The target is the Campylobacter type III restriction-modification system EcoPI enzyme mod.

Target sequence: MTALLTTFAVYDGIKLTDEPKRVDLEGYEGYYAQKKLYLINENFNGKNLKALVEKIDSDKEFAPEKIVIYEPSFESSRWRELDEVIKNYANKKNLQISLIARH

Starting antibody Fv, numbered sequentially along each chain: VH: QVQLVQSGAEVKKPGASVKVSCKASGYTFTSYNIHWVRQAPGQGLEWMGEIRPKDGTTNYNEKFNTRVTMTRDTSTSTVYMELSSLRSEDTAVYYCVLDGGAKLQPGGAYWGQGTTVTVSS VL: DIQLTQSPSFLSASVGDRVTITCSASTSLLLMEWYQQKPGKAPKLLIYTTDKLASGVPSRFSGSGSGTEFTLTISSLQPEDFATYYCHQSLYLPGTFGQGTKLEIK

Computed backbone of the complex, before any changes:
């Protein structure tokens, strides 16, 4: 998937041979590797956010400790909503999840 | 199997304290928060607070903040809820609740059997 | 505190009826839960994350909604569905419940 995903993954120390897995969030495609979730595509919405918390809740192999967004793909209100929901959900479930915005 | 077993019914006088226990089994005790919820006779459900067993961190409903204390004992996998300065309106069934999520099973919310606390003169 | 208001507070219906209970929230919520409580027993989770069935819950139960309006539907009411139903949110502290809907079977 794109030079952008590769750039972010390399910055995080993910080897180029360890391709991030695609994650479907109700029609939005994220990318997951080594407890890091990359949200780089446009049009992330509330339906996708609900799917994200559901997947964290139910999928034993999906345990992100870091969620990285490509900030230009997100409206400010949308990523603030994501940040608030993830922080509250993580606290509720006794989890540690960081949200990081990148350019 | 996830199980929450609470201590038995209590009868108390106004001004006393009550301490209800909730023994957890069937999962990793420190992985999930335990909540306390009460229900007065004929009434709805009221959240009292929560405790994180890993480090003992608590969050209390402001309504009870000066009267409630929640503790845990990780060696026995038990949480405790103590309510002080009891009044007749504290008469209720008290539940401990585990919100374990779907990782334990779909809709993994588990409730203790309830502890009836009666406050009467 | 997030207020949850259920409608109706009391409902009487016949076996086989489709029933719908609504829950209105004082602020927009991402997630809603629904509980069933029978007399003398602890509440039982029916619906989590707005529209997912909890383990062992019959498929006649369904949940839906978004924003401030959420619904619980029983598509074909059975005699064992006599109970009080509560909506619940716990994403924001303090966790809060609706006032309950008592469902009576005719």
């Amino acid at each position: 998937m794109t030079a952008l995903l590769t750039t972010f993954a390399v910055y995080d120390g993910i080897k180029l041979t360890d391709e991030p897995k695609r994650v479907d969030l109700e029609g939005y495609e994220g990318y997951y590797a080594q407890k890091k979730l990359y949200l780089i595509n446009e049009n992330f919405n509330g339906k996708n956010l609900k799917a994200l918390v559901e997947k964290i809740d139910s999928d034993k192999e999906f345990a992100p400790e870091k969620i990285v967004i490509y900030e230009p793909s997100f409206e400010s209100s949308r990523w603030r909503e994501l940040d608030e929901v993830i922080k509250n959900y993580a606290n509720k479930k006794n989890l540690q999840i960081s949200l990081i915005a990148r350019h | 199997q996830v199980q929450l077993v609470q201590s038995g019914a209590e009868v108390k006088k106004p001004g006393a304290s009550v301490k209800v226990s909730c023994k957890a089994s069937g999962y990793t005790f420190t992985s999930y928060n335990i909540h306390w919820v009460r229900q007065a006779p004929g009434q709805g459900l009221e959240w009292m607070g929560e405790i994180r067993p890993k480090d003992g961190t608590t969050n209390y409903n402001e309504k009870f903040n000066t009267r409630v204390t929640m503790t845990r004992d990780t060696s026995t996998s038990t949480v405790y809820m103590e309510l002080s300065s009891l009044r007749s309106e504290d008469t209720a069934v008290y539940y401990c609740v585990l919100d374990g999520g779907a990782k334990l099973q779909p809709g993994g919310a588990y409730w203790g059997q309830g502890t009836t606390v009666t406050v009467s003169s | 505190d997030i207020q949850l208001t259920q409608s109706p507070s009391f409902l009487s219906a016949s076996v086989g009826d489709r029933v719908t209970i609504t829950c209105s929230a004082s602020t927009s919520l991402l997630l809603m839960e629904w509980y069933q409580q029978k007399p003398g027993k602890a509440p039982k989770l029916l619906i989590y994350t707005t529209d997912k069935l909890a383990s062992g819950v019959p498929s006649r139960f369904s949940g839906s909604g978004s924003g401030t309006e959420f619904t619980l539907t029983i598509s074909s009411l059975q005699p064992e569905d006599f109970a009080t139903y509560y909506c619940h949110q716990s994403l924001y502290l303090p966790g809060t419940f609706g006032q309950g809907t008592k469902l009576e079977i005719k």

All structures and binding outcomes here are computed predictions, and none comes from an assay.

The first step is VH N33D/VH D99G/VL S90D. VH Asn33 hydrogen-bonds to the backbone of target Asn91, VH Asp99 forms salt bridges with target Lys92 and Lys93, and VL Ser90 hydrogen-bonds to that same Lys92. Predicted binding deteriorates sharply versus the starting design, which remains the baseline. The variant has no reliable placement on the target. Two new aspartates apparently cannot make up for the contacts removed, though no single mutation can be blamed.

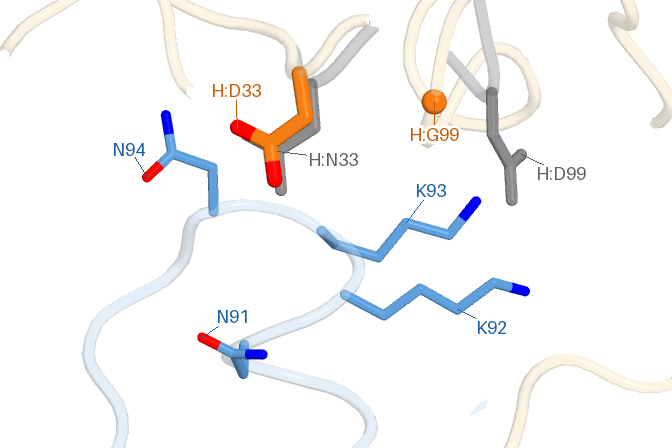
VH N33D/D99G overlaid on the baseline pose near target Asn91 to Asn94, with old side chains gray, new ones orange and target residues blue. Dashes in these pictures mark polar contacts in a single prediction; the description keeps to bonds found in a majority of the models.

Next, VH N33S alone shortens the CDR-H1 side chain that reaches the backbone of target Asn91. Following this mutation, the complex shows greatly impaired predicted binding, and the baseline stays. No dependable pose emerges. Serine can also donate a hydrogen bond, but it is probably too short to make this one.

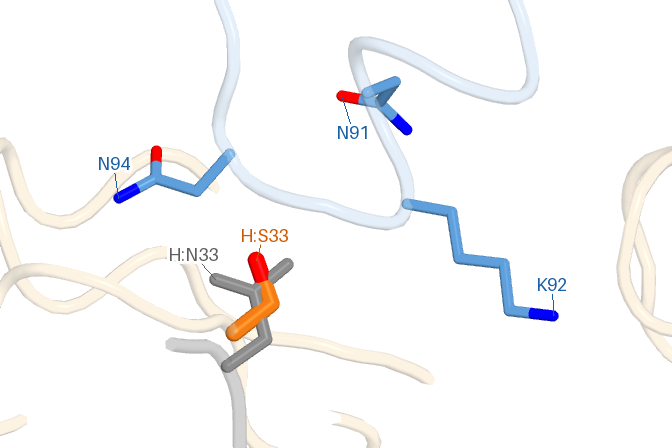
VH N33S near target Asn91, Lys92 and Asn94.

VH D99Y/VH A102T/VL E33Y replaces two acids, VH Asp99 and VL Glu33, that both pair with target Lys92. It also alters VH Ala102, which rests against target Asp57 and Ser58. For this variant, the interface is predicted to bind far worse, so it is dropped. Its position on the target is uncertain. Neutral, bulky tyrosines plausibly leave the lysine without a countercharge, although the threonine may contribute too.

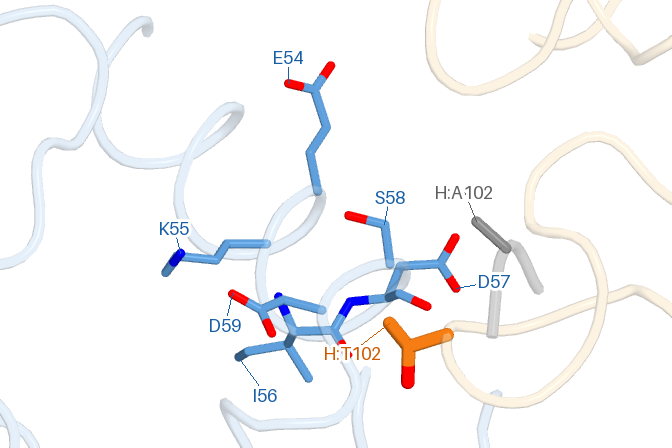
VH A102T overlaid on the baseline pose beside target Glu54 to Asp59.

VH A102G/VH K103W/VL Y92F changes both ends of the interface. VH Ala102 and Lys103 hydrogen-bond to target Asp57, the lysine also to the target Ile56 backbone, while VL Tyr92 lies against target Glu84 and Asn88. After these mutations, the binder is expected to hold the target far more loosely than the baseline does, and they are discarded. No trustworthy pose is found. Glycine may loosen CDR-H3, and tryptophan lacks the charge that suits this acidic patch, but the causes cannot be separated.

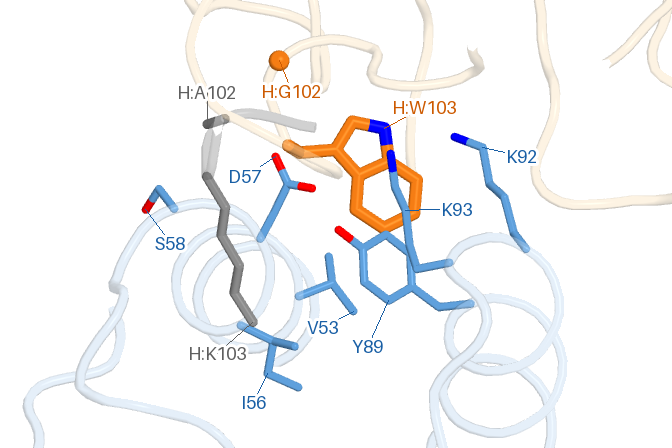
VH A102G/K103W overlaid on the baseline pose near target Ile56, Asp57 and Ser58.

In VH T30H/VL S90Y/VL L91Q, the outgoing VH Thr30 bonds through its backbone to target Asn94. VL Ser90 bonds to target Lys92, and VL Leu91 touches target Asn88 and Tyr89. According to the prediction, the binder becomes no better or worse at holding the target, so the baseline stands.

VH His30 keeps the backbone bond, which needs no particular side chain. VL Tyr90 leans on target Asn88 and Lys92, and VL Gln91 meets target Val85 and bonds through its backbone to Asn88. VH Lys103 loses two hydrogen bonds, so gains and losses may cancel.

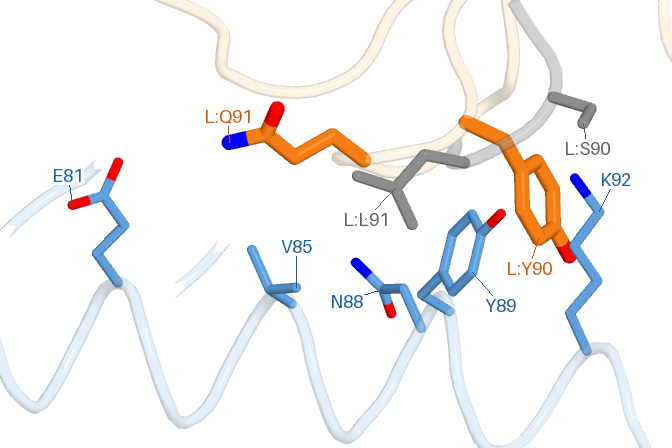
VL S90Y/L91Q near target Val85, Asn88, Tyr89 and Lys92.

VH S31A removes the hydroxyl from a serine that only grazes target Lys93 and Asn94. Computed binding holds steady versus the baseline, and the mutation is not kept. VH Ala31 makes a backbone hydrogen bond to target Asn94, but the unchanged outcome suggests that the hydroxyl matters little.

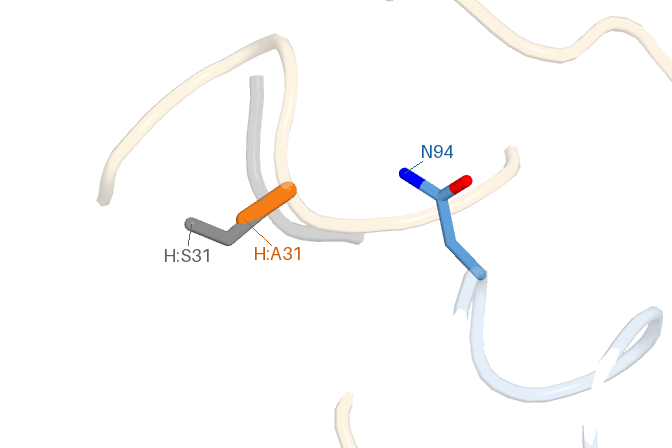
VH S31A beside target Asn94.

VH A102R puts a long, positive side chain in place of the CDR-H3 alanine that touches target Asp57 and Ser58. Following this mutation, the complex shows improved predicted binding, and the variant becomes the baseline.

VH Arg102 lies along target Ile56, Asp57 and Leu95, with a backbone-to-backbone bond to Asp57. VH Pro106 gains contact with target Ser58, while VH Lys103 lets go of target Ile56 and Asp57. The arginine's reach probably lets it cover hydrophobic surface that alanine cannot. Its charge may also suit the nearby acid, though no salt bridge appears here.

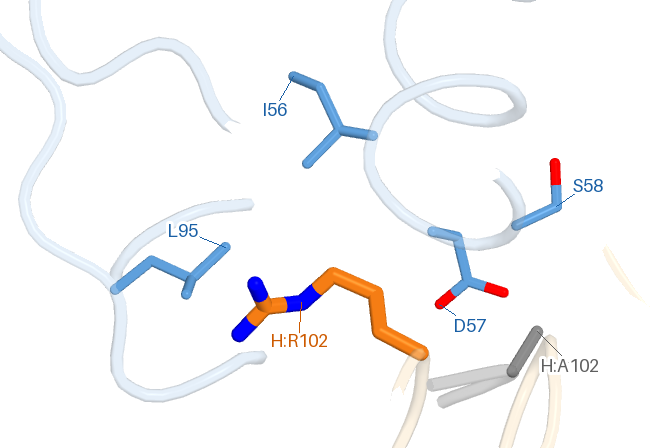
VH A102R near target Ile56, Asp57, Ser58 and Leu95, with the old binder overlaid on the new pose.

VL L30F enlarges a CDR-L1 leucine nestled against target Gly46, Leu49, Lys50 and Val85. For this variant, the interface is predicted to bind much worse, and the leucine stays. The binder finds no convincing pose. Both side chains are hydrophobic, so the likely problem is shape: a rigid ring may not fit this helical surface.

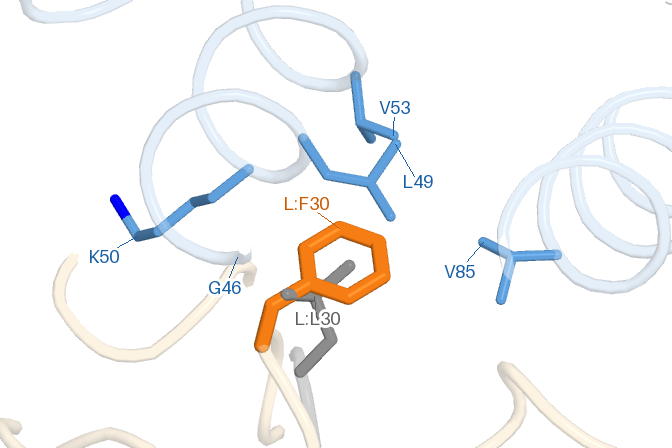
VL L30F among target Gly46, Leu49, Lys50, Val53 and Val85.

VH T30E/D99K/G107S reverses the charge of VH Asp99, the partner of target Lys92 and Lys93. It also replaces VH Thr30 and Gly107, whose backbones bond to target Asn94 and Asp57, respectively. After these mutations, the modelled binder holds on far more loosely than the baseline does, and none is retained. No pose can be trusted. A lysine facing two target lysines suggests repulsion, although that change is not tested alone.

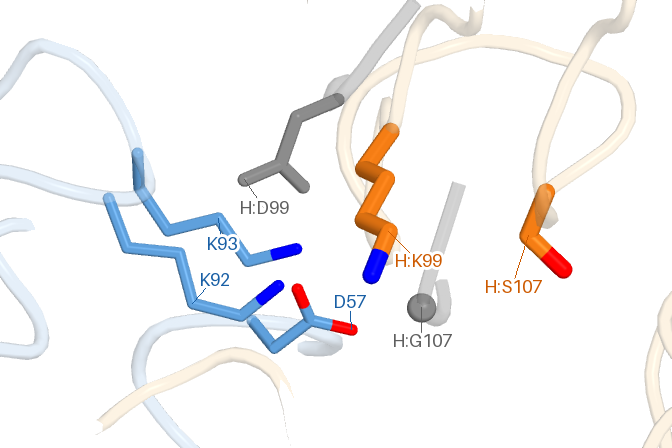
VH D99K/G107S overlaid on the baseline pose near target Asp57, Lys92 and Lys93.

VH N33L/VL D51S/VL K52Y alters three polar residues. VH Asn33 now bonds to the backbones of target Asn91 and Lys92. VL Asp51 pairs with target Lys50 but sits near the like-charged target Glu54, while VL Lys52 touches that glutamate and sits near that lysine. According to the prediction, the binder becomes far worse at holding the target, leaving the baseline unchanged.

The variant has no reliable pose. Leucine's side chain cannot hydrogen-bond, which fits the earlier loss with serine at VH position 33. Removing the VL salt bridge may add to the cost.

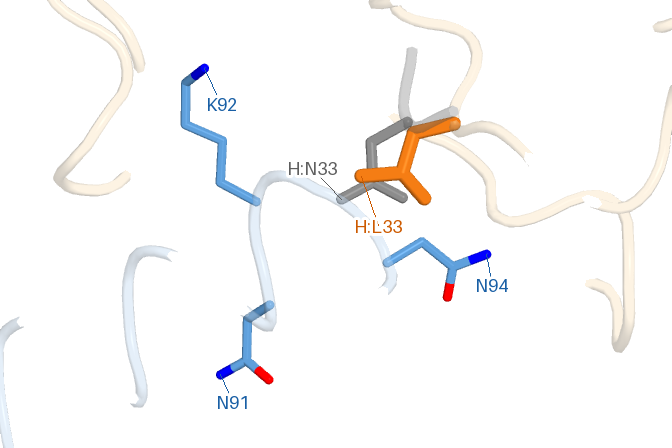
VH N33L near target Asn91, Lys92 and Asn94.

VH R52K swaps one positive side chain for another in CDR-H2, where the arginine touches and hydrogen-bonds to target Asn94. Predicted binding improves over the baseline, and the mutation is carried forward. VH Lys52 bonds instead to both the backbone and the side chain of target Asn91. Its compact amino group probably fits between these acceptors better than arginine's broad, flat tip.

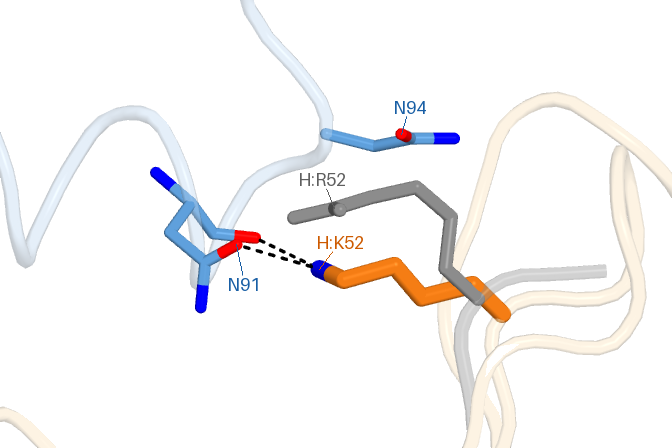
VH R52K with target Asn91 and Asn94.

VL L30F is now tried on the updated baseline, where the leucine still contacts target Gly46, Leu49, Lys50 and Val85. Following the mutation, the complex shows severely impaired predicted binding, and it is set aside. Again no credible pose results, which supports a local problem of fit.

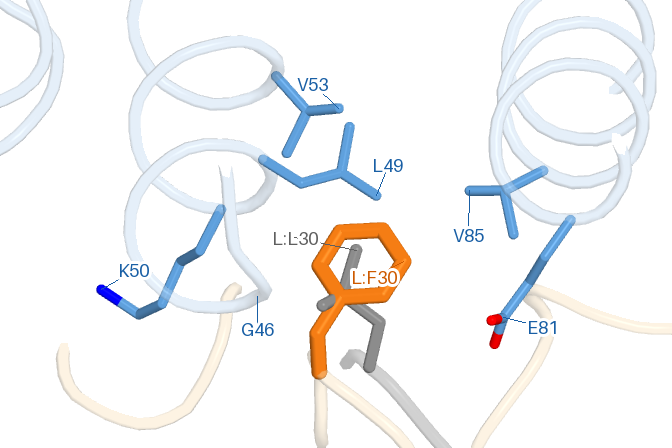
VL L30F near target Gly46, Leu49, Lys50, Glu81 and Val85.

VH G101M/L104H/Q105P changes the middle of CDR-H3. VH Gly101 only brushes target Asp57 and Lys93, and the other two residues make no lasting contact. For this variant, the interface is predicted to bind worse, so the baseline remains.

VH Met101 merely skims target Asp57, and VH His104 and Pro105 stay out of steady contact. VH Lys103 gains backbone partners, but VH Asp99 loses its salt bridge to target Lys92, and VH Thr30 and Arg102 each lose a backbone bond. The mutations may reshape the loop, with proline's rigidity a possible cause.

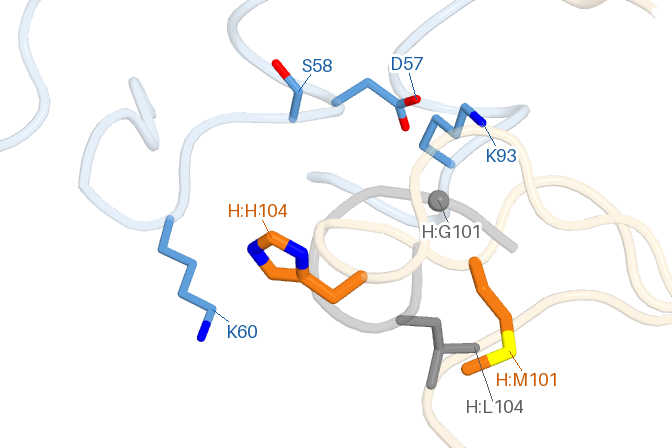
VH G101M/L104H near target Asp57, Ser58, Lys60 and Lys93.

VH G101M/VH G107S/VL S90G gives the lightly engaged VH Gly101 a methionine in different company. VH Gly107 bonds through its backbone to target Asp57, and VL Ser90 bonds to target Lys92. After these mutations, the binder is expected to hold the target more tightly than the baseline does, and all three are adopted.

VH Met101 now settles against target Ile56, Asp57, Lys93 and Leu95. VH Ser107 has no steady contact, and VL Gly90 hardly reaches the target. VH Arg102 gains a hydrogen bond to target Ser58, and VH Lys103 regains one to the target Ile56 backbone. Methionine's hydrophobic packing plausibly helps, but the previous step suggests that it depends on the surrounding residues, so the credit belongs to the set.

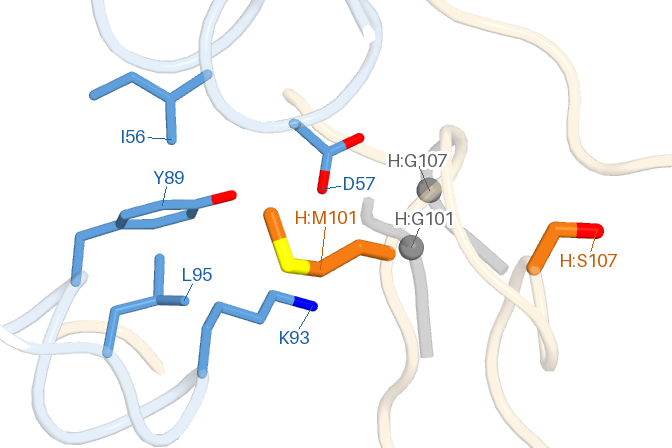
VH G101M/G107S near target Ile56, Asp57, Tyr89, Lys93 and Leu95.

VH R102S shortens an arginine that by now makes a salt bridge and backbone bonds with target Asp57, plus a hydrogen bond to target Ser58. According to the prediction, this makes the binder far worse at holding the target, and the arginine stays.

VH Ser102 scarcely touches target Asp57. VH Met101 loses target Ile56 and Leu95, and VH Gly100 loses its backbone bond to target Lys93. A regained salt bridge from VL Glu33 to target Lys92 does not compensate. The arginine thus seems to hold its neighbors in place as well as make its own contacts.

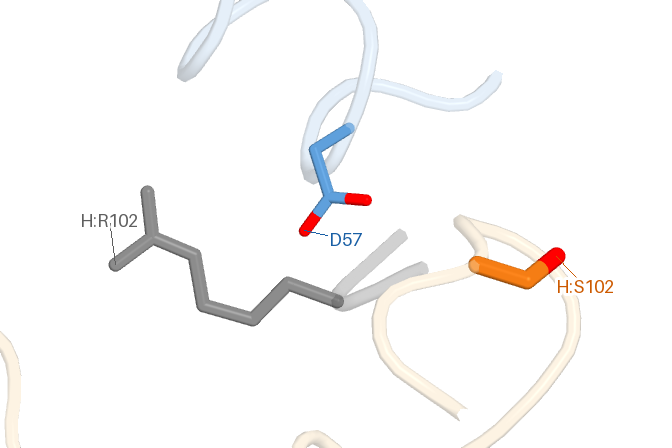
VH R102S beside target Asp57, with the old binder overlaid on the new pose.

The best design overall carries VH R52K/G101M/A102R/G107S and VL S90G. It is predicted to bind far better than the start, with a confidently modelled interface.

Final sequence: VH: QVQLVQSGAEVKKPGASVKVSCKASGYTFTSYNIHWVRQAPGQGLEWMGEIKPKDGTTNYNEKFNTRVTMTRDTSTSTVYMELSSLRSEDTAVYYCVLDGMRKLQPSGAYWGQGTTVTVSS VL: DIQLTQSPSFLSASVGDRVTITCSASTSLLLMEWYQQKPGKAPKLLIYTTDKLASGVPSRFSGSGSGTEFTLTISSLQPEDFATYYCHQGLYLPGTFGQGTKLEIK

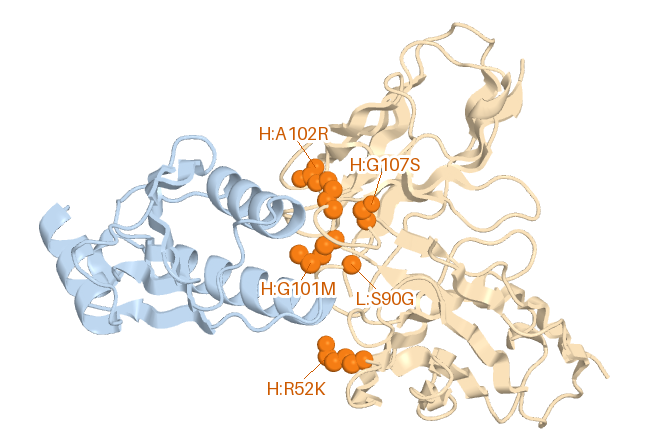
The final complex, with the target pale blue, the binder pale orange and side chains that differ from the start as orange spheres.

The predictions favor a CDR-H3 that matches the target's charges and covers the hydrophobic surface beside them. VH Asp99 pairs with target Lys92 and Lys93, and VH Met101 covers target Ile56 and Leu95. Long, positive side chains suit VH positions 102 and 103, with arginine engaging target Asp57 and Ser58, and lysine bonding to the backbones of target Ile56, Asp59 and Phe62. Target Asn91 favors hydrogen-bond donors of the right reach, namely VH Asn33 and Lys52.

On VL, the modelled interface favors Leu30 against target Leu49, Lys50 and Val85, and it retains Asp51 opposite target Lys50. VH positions 30 and 31 and VL positions 90 and 91 appear more tolerant. The predictions argue against phenylalanine at VL 30 and serine at VH 33 or 102. Less directly, since these changes come only in combinations, they also argue against removing the acid at VH 99 or remodelling VH 104 and 105.